Shaping a minibinder for spermidine N(1)-acetyltransferase

How does a small protein grip a surface where aromatic rings, charged side chains and exposed backbone lie close together? Covering oily groups is generally favorable, but a polar group stripped of its water needs a new partner. That is the problem a 64-residue minibinder faces on spermidine N(1)-acetyltransferase from Bacteroidota. Every structure and binding outcome here is computed rather than measured.

Target sequence: MLRSKNILLRACEPDDLPLMYEWENNTSNWLLSDTVKPFSKYTLGEFIQQDQSDIFTTKQQRFVIQLFQPLKTIGFIDLYQYDPVHRRAGVGILIGDETERKKGYAAESIECLKNYARQTLNLHQLFCYIQASNKASIKLFQQSGFTSVGVLKDWLIYNQKPEDVMLYQHIL

Starting binder: SVILLYRLLVFFLQKAEAEGSPAARAEAAKTRRKIEIVQPFLVAGPDGDDDPDAAEELRRRLAQ

The two are predicted to dock like this:
Amino acid sequence: MLRSKNILLRACEPDDLPLMYEWENNTSNWLLSDTVKPFSKYTLGEFIQQDQSDIFTTKQQRFVIQLFQPLKTIGFIDLYQYDPVHRRAGVGILIGDETERKKGYAAESIECLKNYARQTLNLHQLFCYIQASNKASIKLFQQSGFTSVGVLKDWLIYNQKPEDVMLYQHIL
Amino acid sequence: SVILLYRLLVFFLQKAEAEGSPAARAEAAKTRRKIEIVQPFLVAGPDGDDDPDAAEELRRRLAQ
């Protein structure tokens, strides 16, 4: 079951397009214009339609995080790099509604996703990469049962400033 | 978010590979290169715009 005390994880629907457009096309996302057209409503509509159908083909899936009370959409949680042979997938999460951050909903969403990953997708583990400077994300994933398995030294380099990235995993 | 960008690139790669024409194969090759550029930036976090400096560097690399 893709629900918990306060949230529901559900498939994307066409009505989710306005929030997805807004949250994914804020100033940090205009990079998309150099690799694909900017997140147009048409492109996101095609994405929403495809994302509902078959993770076994696409190797990725997005869930909408929906709060029960008040009833509203607050973010997205993703599986990506789904590998059915080695039974693993990457996890990403976005709480797009800033007023709903730091209320435990991200952690609840990760717990729901673990159950889905184990029971429906037969995954053995989930993984994620976290910048070493992102203490909030580290805390979230540690409290969600993820453990550090290594540090990728100087993994990201920008503004001539190297950043370490930590690899986390959770065995299901 | 960078994760959505990655997922869109994977989506476009799959479409190009299914088409298989010479133009689609050229597009697939470009898309694979972009995926390789984006992959190190696939970091987890509850806030999609939490690191604007990383986003700016990714933008610079993709424009090349």
């Amino acid at each position: 079951m893709l629900r918990s005390k306060n949230i529901l994880l559900r498939a994307c629907e066409p009505d989710d397009l306005p929030l997805m457009y807004e949250w994914e096309n804020n100033t940090s996302n205009w990079l998309l214009s150099d690799t694909v057209k900017p997140f147009s409503k048409y492109t996101l509509g095609e994405f929403i339609q495809q994302d509902q159908s078959d993770i076994f083909t696409t190797k990725q899936q997005r869930f909408v995080i929906q709060l029960f009370q008040p009833l509203k959409t607050i973010g997205f949680i993703d599986l990506y790099q789904y590998d059915p042979v080695h039974r693993r997938a990457g996890v990403g999460i976005l709480i797009g509604d800033e007023t709903e951050r730091k209320k435990g909903y991200a952690a609840e969403s990760i717990e729901c996703l673990k159950n889905y990953a184990r029971q429906t997708l037969n995954l053995h583990q989930l993984f994620c990469y976290i910048q070493a400077s992102n203490k909030a994300s580290i805390k979230l994933f540690q409290q969600s049962g993820f453990t550090s398995v290594g540090v990728l030294k100087d993994w990201l380099i920008y503004n001539q400033k190297p950043e370490d990235v930590m690899l986390y995993q959770h065995i299901l | 978010s960078v994760i959505l960008l990655y997922r869109l690139l994977v989506f476009f790669l799959q479409k190009a590979e299914a088409e298989g024409s010479p133009a689609a194969r050229a597009e697939a090759a470009k898309t694979r290169r972009k995926i390789e550029i984006v992959q190190p930036f696939l970091v987890a976090g509850p806030d999609g715009d939490d690191d604007p400096d990383a986003a700016e560097e990714l933008r610079r690399r993709l424009a090349q």

Substitutions are always in the binder. Each candidate is built on the best design so far and compared with it.

The starting design has no reliable placement on the target, so its Val2, in the first helix, has no assignable partner. Does p.Val2Phe reduce the binder's affinity?

Prediction: No, affinity seems steady. The new ring finds no lasting contact, which may be why it matters so little. We keep the starting design.

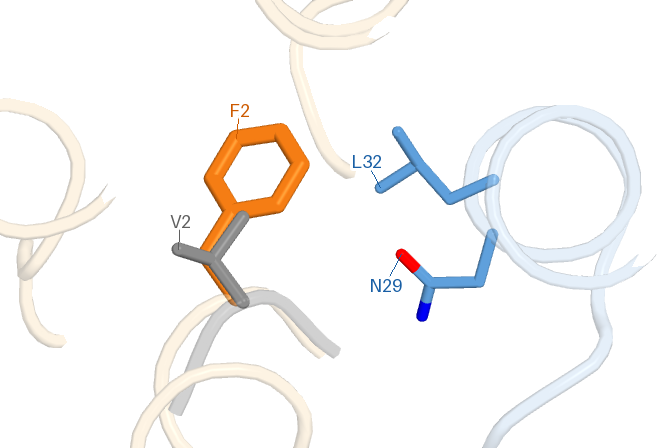
The p.Val2Phe site with target Asn29 and Leu32; close-ups show the old side chain in gray, the new in orange and target residues in blue. Dashes in these pictures mark polar contacts in a single prediction; the text counts only contacts that most of the models share.

Binder Arg7 and Leu8, in the same helix, also lack defined partners. In what direction, if any, would p.Arg7Lys + p.Leu8Pro move binding?

Prediction: Downward. The placement remains uncertain, so contacts offer no explanation, though proline's tendency to break helices makes it a suspect. Neither substitution is kept.

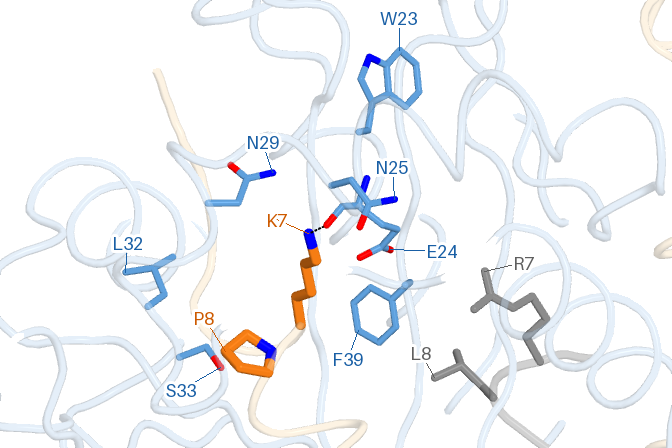
The p.Arg7Lys + p.Leu8Pro sites, with the binders superimposed, near target Trp23, Glu24 and Phe39.

Binder Asp53 and Arg59 sit in the third helix, again without assignable contacts. Is binding enhanced by p.Asp53Glu + p.Arg59Asn?

Prediction: Yes, enhanced. The binder now takes a definite position. Its Glu53 lies against target Tyr158 and hydrogen-bonds to Asn159, while its Asn59 bonds to the backbone of target Asn29 and Leu31 and touches Trp30 and Val36. Either attachment could help settle the helix, and both substitutions go forward.

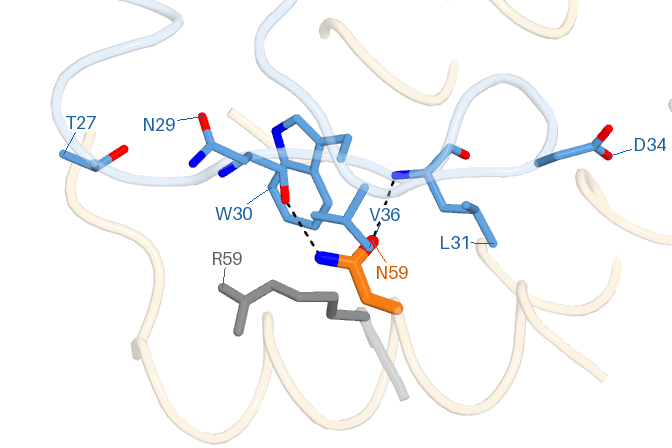
The p.Arg59Asn site with target Asn29, Trp30, Leu31 and Val36.

The binder's loop residue Asp51 hydrogen-bonds to target Tyr158, and its third-helix Ala55 rests on target Trp30. Would p.Asp51Phe + p.Ala55Glu disrupt binding?

Prediction: Yes, binding is weakened. The glutamate still touches target Trp30, but the phenylalanine meets target Gln131 and cannot make the old hydrogen bond. Binder Gln39 also loses its bond to target Gln81. Giving up aspartate's polar contact is a plausible cost, and we drop the pair.

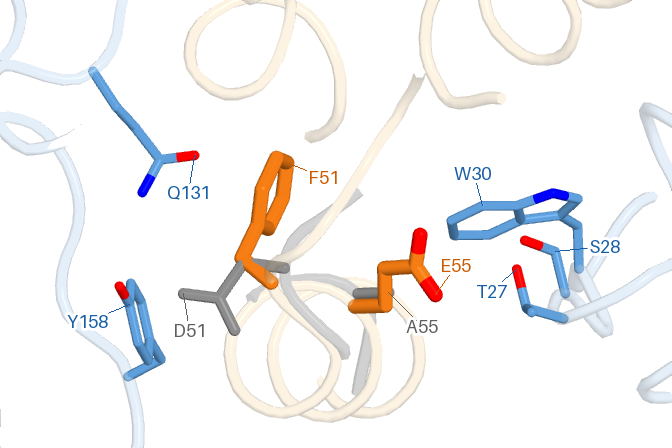
The p.Asp51Phe + p.Ala55Glu sites with target Trp30, Gln131 and Tyr158.

In the binder's first helix, Tyr6 lies against target Tyr80 and Gln81, hydrogen-bonding to the latter. In its third, Leu62 touches target Leu31. Does p.Tyr6Ser + p.Leu62Phe reduce affinity?

Prediction: Yes, affinity seems to fall sharply, and the binder no longer has a reliable placement. Serine probably cannot cover what the ring did, although added bulk at position 62 may also interfere. Both are discarded.

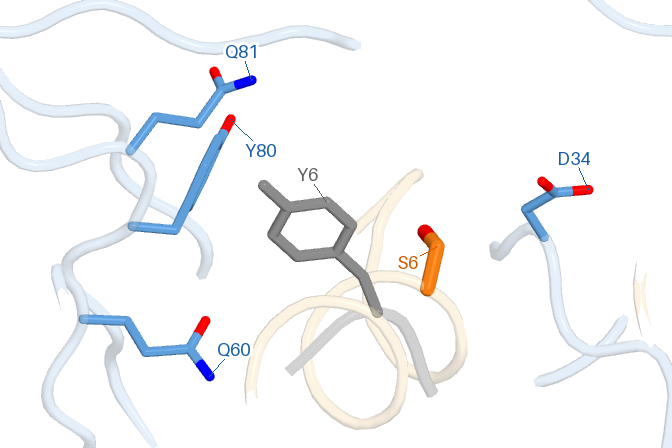
The p.Tyr6Ser site with target Gln60, Tyr80 and Gln81.

Binder Leu4, in the first helix, touches target Glu24, Phe39 and Phe47. Binder Arg7 forms salt bridges with target Asp51 and Asp78, close to the target's positive Arg62, and binder Asn59 holds the backbone of target Asn29 and Leu31. Which way, if any, would p.Leu4Phe + p.Arg7Lys + p.Asn59Arg move binding?

Prediction: Upward. The phenylalanine nestles among target Met20, Glu24, Leu44, Phe47 and Arg62, and binder Phe11 gains contact with target Phe47. The lysine keeps the bridge to target Asp78 and bonds to the target's Gln61 backbone, while the restored arginine touches only target Trp30. Better filling of a partly oily pocket may outweigh the lost polar bonds, but no single substitution can claim the gain. All three go forward.

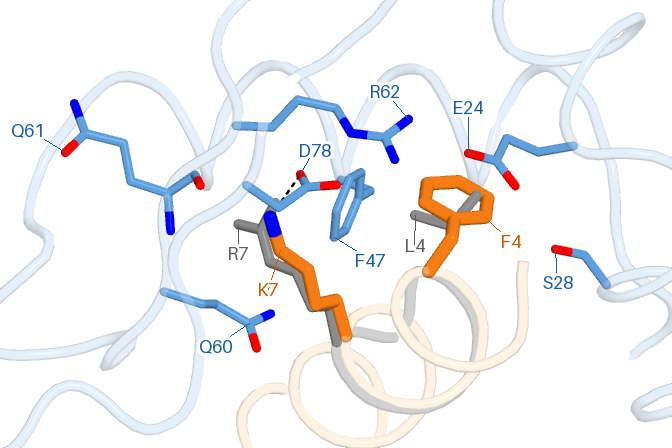
The p.Leu4Phe + p.Arg7Lys sites with target Glu24, Phe47, Arg62 and Asp78.

Binder Ser1 bonds through its backbone to target Glu24, binder Leu9 has no steady partner, and the binder's loop residue Val43 touches target Tyr129, Gln131 and Val165. Is binding enhanced by p.Ser1Leu + p.Leu9Ile + p.Val43Leu?

Prediction: No, greatly diminished. With no dependable placement left, contacts cannot identify the cause. A larger side chain might crowd either position 1 or position 43. None is retained.

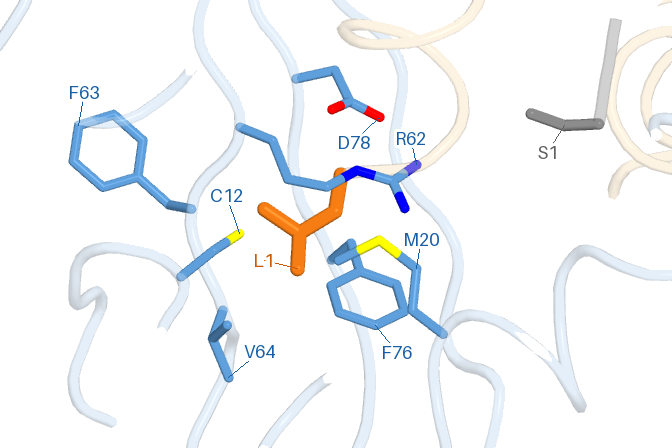
The p.Ser1Leu site, with the binders superimposed, near target Met20, Arg62, Phe76 and Asp78.

The binder's loop residue Pro46 pairs backbone to backbone with target Ile95 and touches Ser137 and Leu140. Its third-helix Ala54 rests on target Tyr158. Would p.Pro46Ala + p.Ala54Lys disrupt binding?

Prediction: No, it enhances binding. Alanine preserves the backbone bond while giving up proline's packing. Lysine stays against target Tyr158 and adds a hydrogen bond to Gln131. That extra reach, or a less constrained loop, may compensate for a few lost contacts nearby. Both are carried forward.

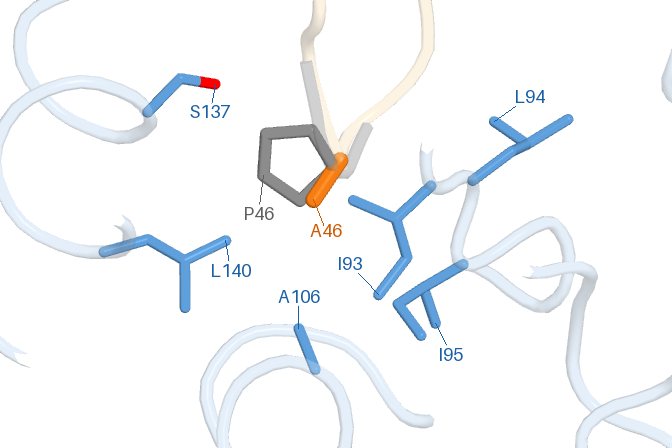
The p.Pro46Ala site with target Ile95, Ser137 and Leu140.

The binder's first-helix Phe11 covers target Glu46, Phe47 and Gln50, and its third-helix Glu57 lies against target Tyr158. Does p.Phe11Leu + p.Glu57Pro reduce affinity?

Prediction: Yes, affinity seems to drop steeply. The binder shifts, with leucine touching target Phe47, Gln50 and Thr58 and proline holding no steady contact. A distorted helix and the missing ring could both contribute. We set the pair aside.

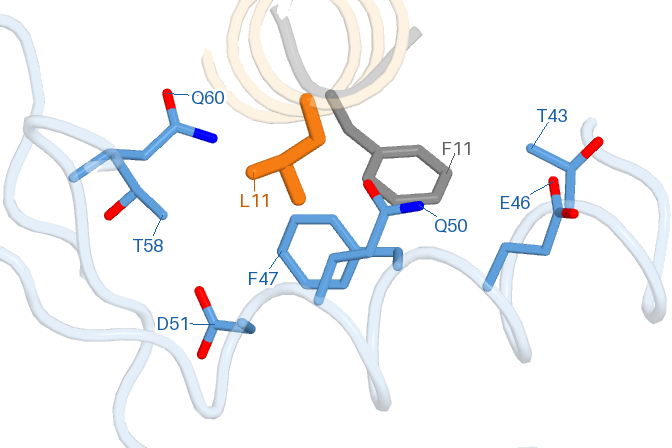
The p.Phe11Leu site with target Glu46, Phe47, Gln50 and Thr58.

Binder Phe11 thus still covers that patch, while the binder's loop residue Asp49 has no regular partner. In what direction, if any, would p.Phe11Ala + p.Asp49Asn move binding?

Prediction: Downward. Alanine offers only a backbone bond to target Gln50, and asparagine finds no partner. Binder Asp47 also loses its salt bridge to target Lys102. Uncovering target Phe47 is a likely cost, though the loop change may share the blame. Neither stays.

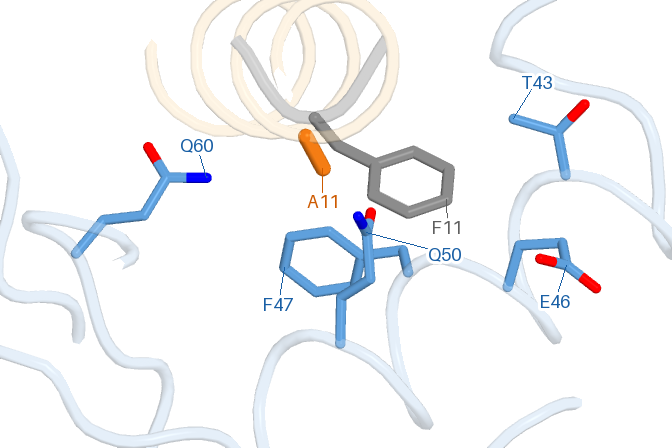
The p.Phe11Ala site with target Glu46, Phe47 and Gln50.

Binder Leu9 makes no steady contact, the binder's loop residue Gly48 grazes target Leu94 and Arg101, and its Glu57 touches target Tyr158. Is binding enhanced by p.Leu9Met + p.Gly48Ser + p.Glu57Ser?

Prediction: No, strongly diminished. Methionine reaches target Leu32, and both serines keep their predecessors' contacts. However, binder Asp47 loses its bonds to target Arg101 and Lys102, and binder Asp51 stops packing against target Tyr158. Perhaps the loop needs a backbone shape that glycine adopts more easily. The candidate is dropped.

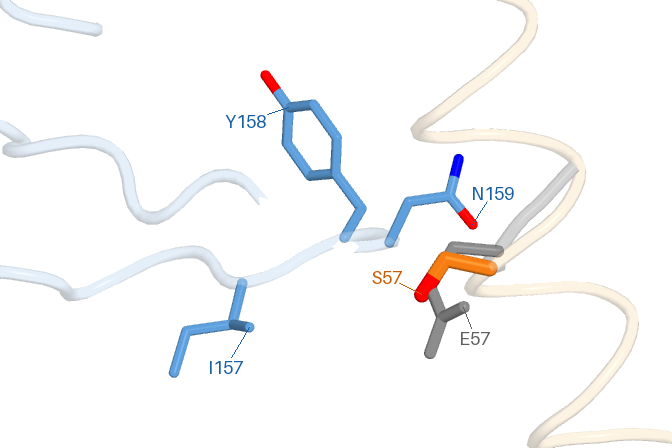
The p.Glu57Ser site with target Ile157, Tyr158 and Asn159.

Binder Leu42, in the loop, only brushes target Tyr80, Gln81 and Tyr129. Would p.Leu42Met disrupt binding?

Prediction: No, it enhances binding. Methionine settles against target Tyr80, probably because its flexible, unbranched chain fits the ring better. The gain comes even though binder Gln14 and Gln39 lose hydrogen bonds to target Gln50 and Gln81. Made alone, this substitution earns the credit and joins the best design so far.

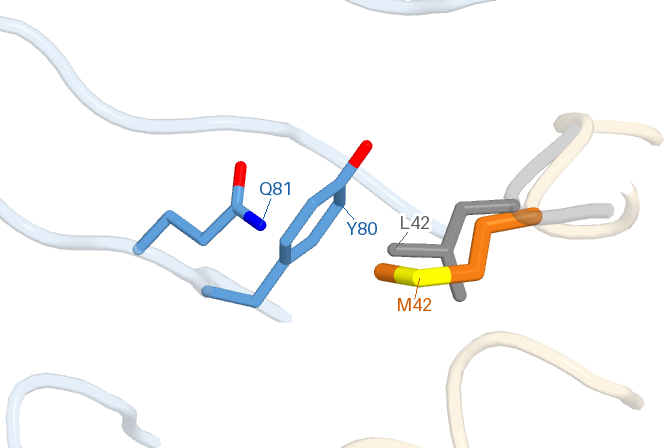
The p.Leu42Met site with target Tyr80 and Gln81.

In the same loop, binder Ala44 pairs with the backbone of target Tyr129 and touches Phe141, while binder Asp51 both contacts and hydrogen-bonds to target Tyr158. Does p.Ala44Lys + p.Asp51Asn reduce affinity?

Prediction: Yes, affinity seems to decrease greatly. Lysine adds contacts with target Ile130, Gln131, Asn134 and Ser137 but leaves Phe141, and binder Ala46 loses its backbone bond to target Ile95. Asparagine keeps only the hydrogen bond. The long lysine may displace the loop, and aspartate's charge may also be missed. Both are rejected.

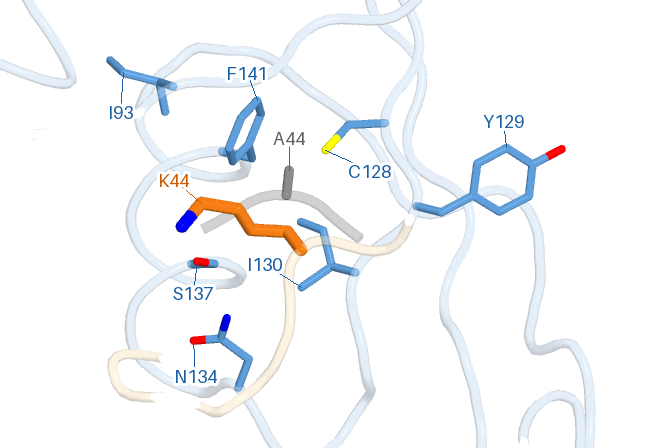
The p.Ala44Lys site with target Tyr129, Ile130, Ser137 and Phe141.

Across the binder's three helices, Phe12 rests on target Phe39 and Thr43, Lys34 skims target Asp34, and Glu57 meets target Tyr158. Which way, if any, would p.Phe12Thr + p.Lys34Ile + p.Glu57Gln move binding?

Prediction: Far downward. Isoleucine touches target Val36 and glutamine adds a bond to the backbone of target Ile157, but threonine has no steady partner and binder Asp51 lets go of target Tyr158. The lost aromatic contacts plausibly outweigh the additions. We keep none of the three.

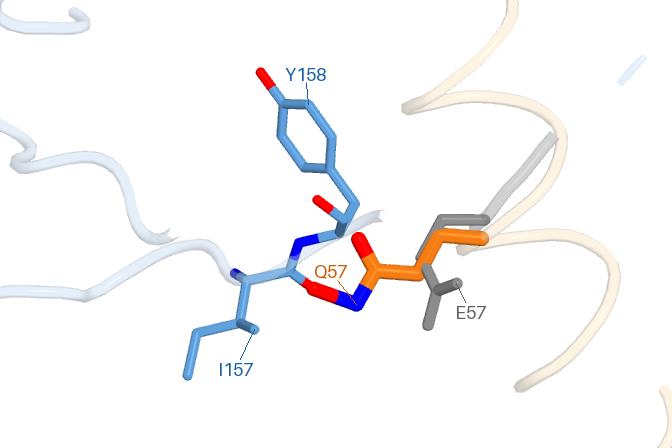
The p.Glu57Gln site with target Ile157 and Tyr158.

The binder's first-helix Ile3 lies against target Tyr80, and its Lys34 still skims target Asp34. Is binding enhanced by p.Ile3Tyr + p.Lys34Tyr?

Prediction: No, markedly diminished. Binder Tyr3 reaches target Asp78, Gly92 and Ile93, with new hydrogen bonds, and binder Tyr34 touches target Thr35 and Val36. Binder Phe12 loses target Phe39, but the contacts do not readily explain so large a fall. One possibility is that the new rings bury polar groups at too high a price. Neither is kept.

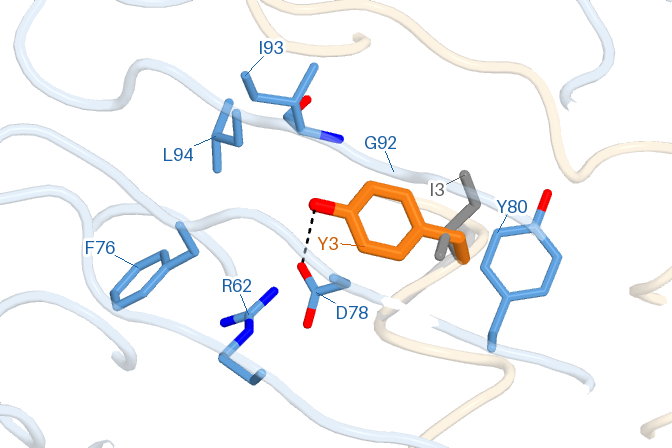
The p.Ile3Tyr site with target Asp78, Tyr80, Gly92 and Ile93.

Binder Lys7 runs along target Phe47 and Gln60, bonds to the Gln61 backbone and forms a salt bridge with Asp78. Binder Gly48 lightly touches target Leu94 and Arg101. Would p.Lys7Tyr + p.Gly48Glu disrupt binding?

Prediction: Yes, binding is severely disrupted, and no trustworthy placement remains. Tyrosine cannot supply the salt bridge and glutamate may restrict the loop, so either could be responsible. The pair is discarded.

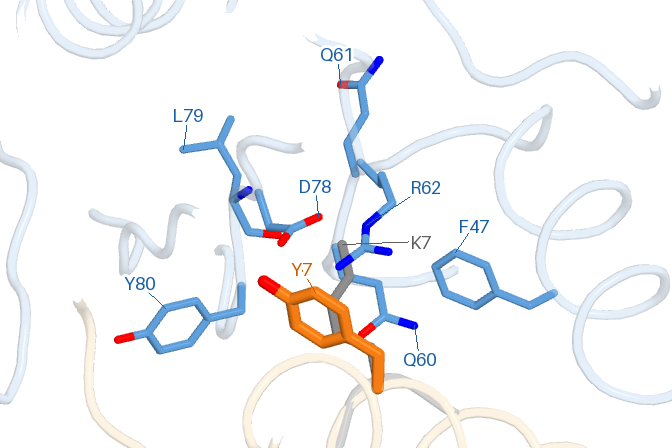
The p.Lys7Tyr site with target Phe47, Gln60, Arg62 and Asp78.

The best design overall is therefore the candidate that introduces Met42. It carries p.Leu4Phe + p.Arg7Lys + p.Leu42Met + p.Pro46Ala + p.Asp53Glu + p.Ala54Lys, has a confidently modelled interface, and is predicted to bind far better than the start.

Final binder: SVIFLYKLLVFFLQKAEAEGSPAARAEAAKTRRKIEIVQPFMVAGADGDDDPEKAEELRRRLAQ

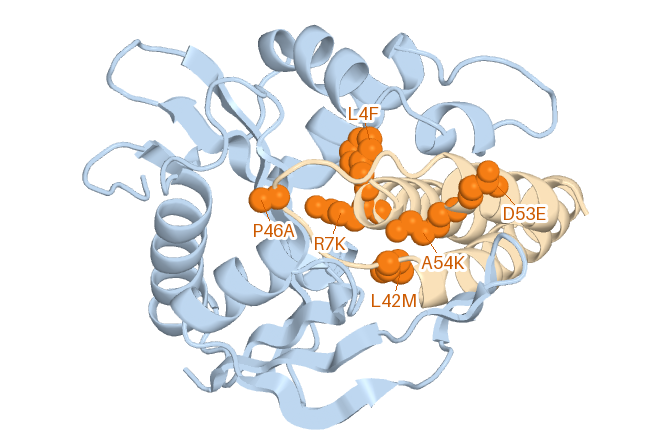
The whole final complex, with the target in pale blue, the binder in pale orange and side chains that differ from the start as orange spheres.

What, then, does this target want from a binder? Along the first helix, the predictions favor aromatic side chains: Phe4, Phe11 and Phe12 over the target surface around Phe39 and Phe47, and binder Tyr6 against target Tyr80. Among them, a positive side chain at position 7 pairs with target Asp78.

In the binder's loop, they favor flexible methionine at 42, the only gain traced to a single substitution. Small residues follow: Val43, alanines at 44 and 46 whose backbones pair with target Tyr129 and Ile95, and glycine at 48, beside the salt bridge from binder Asp47 to target Lys102. Farther along, they favor the binder's charged Asp51, Glu53, Lys54 and Glu57 gathered around target Tyr158.

The predictions argue against proline within helices, shrinking the interface aromatics, enlarging the small loop residues, replacing binder Lys34 with a bulky neutral group, and removing the acids at 51 and 57. These cautions come from combined substitutions, so each remains an inference. New contacts alone are a poor guide, since several candidates gain them and are still predicted to bind far less well.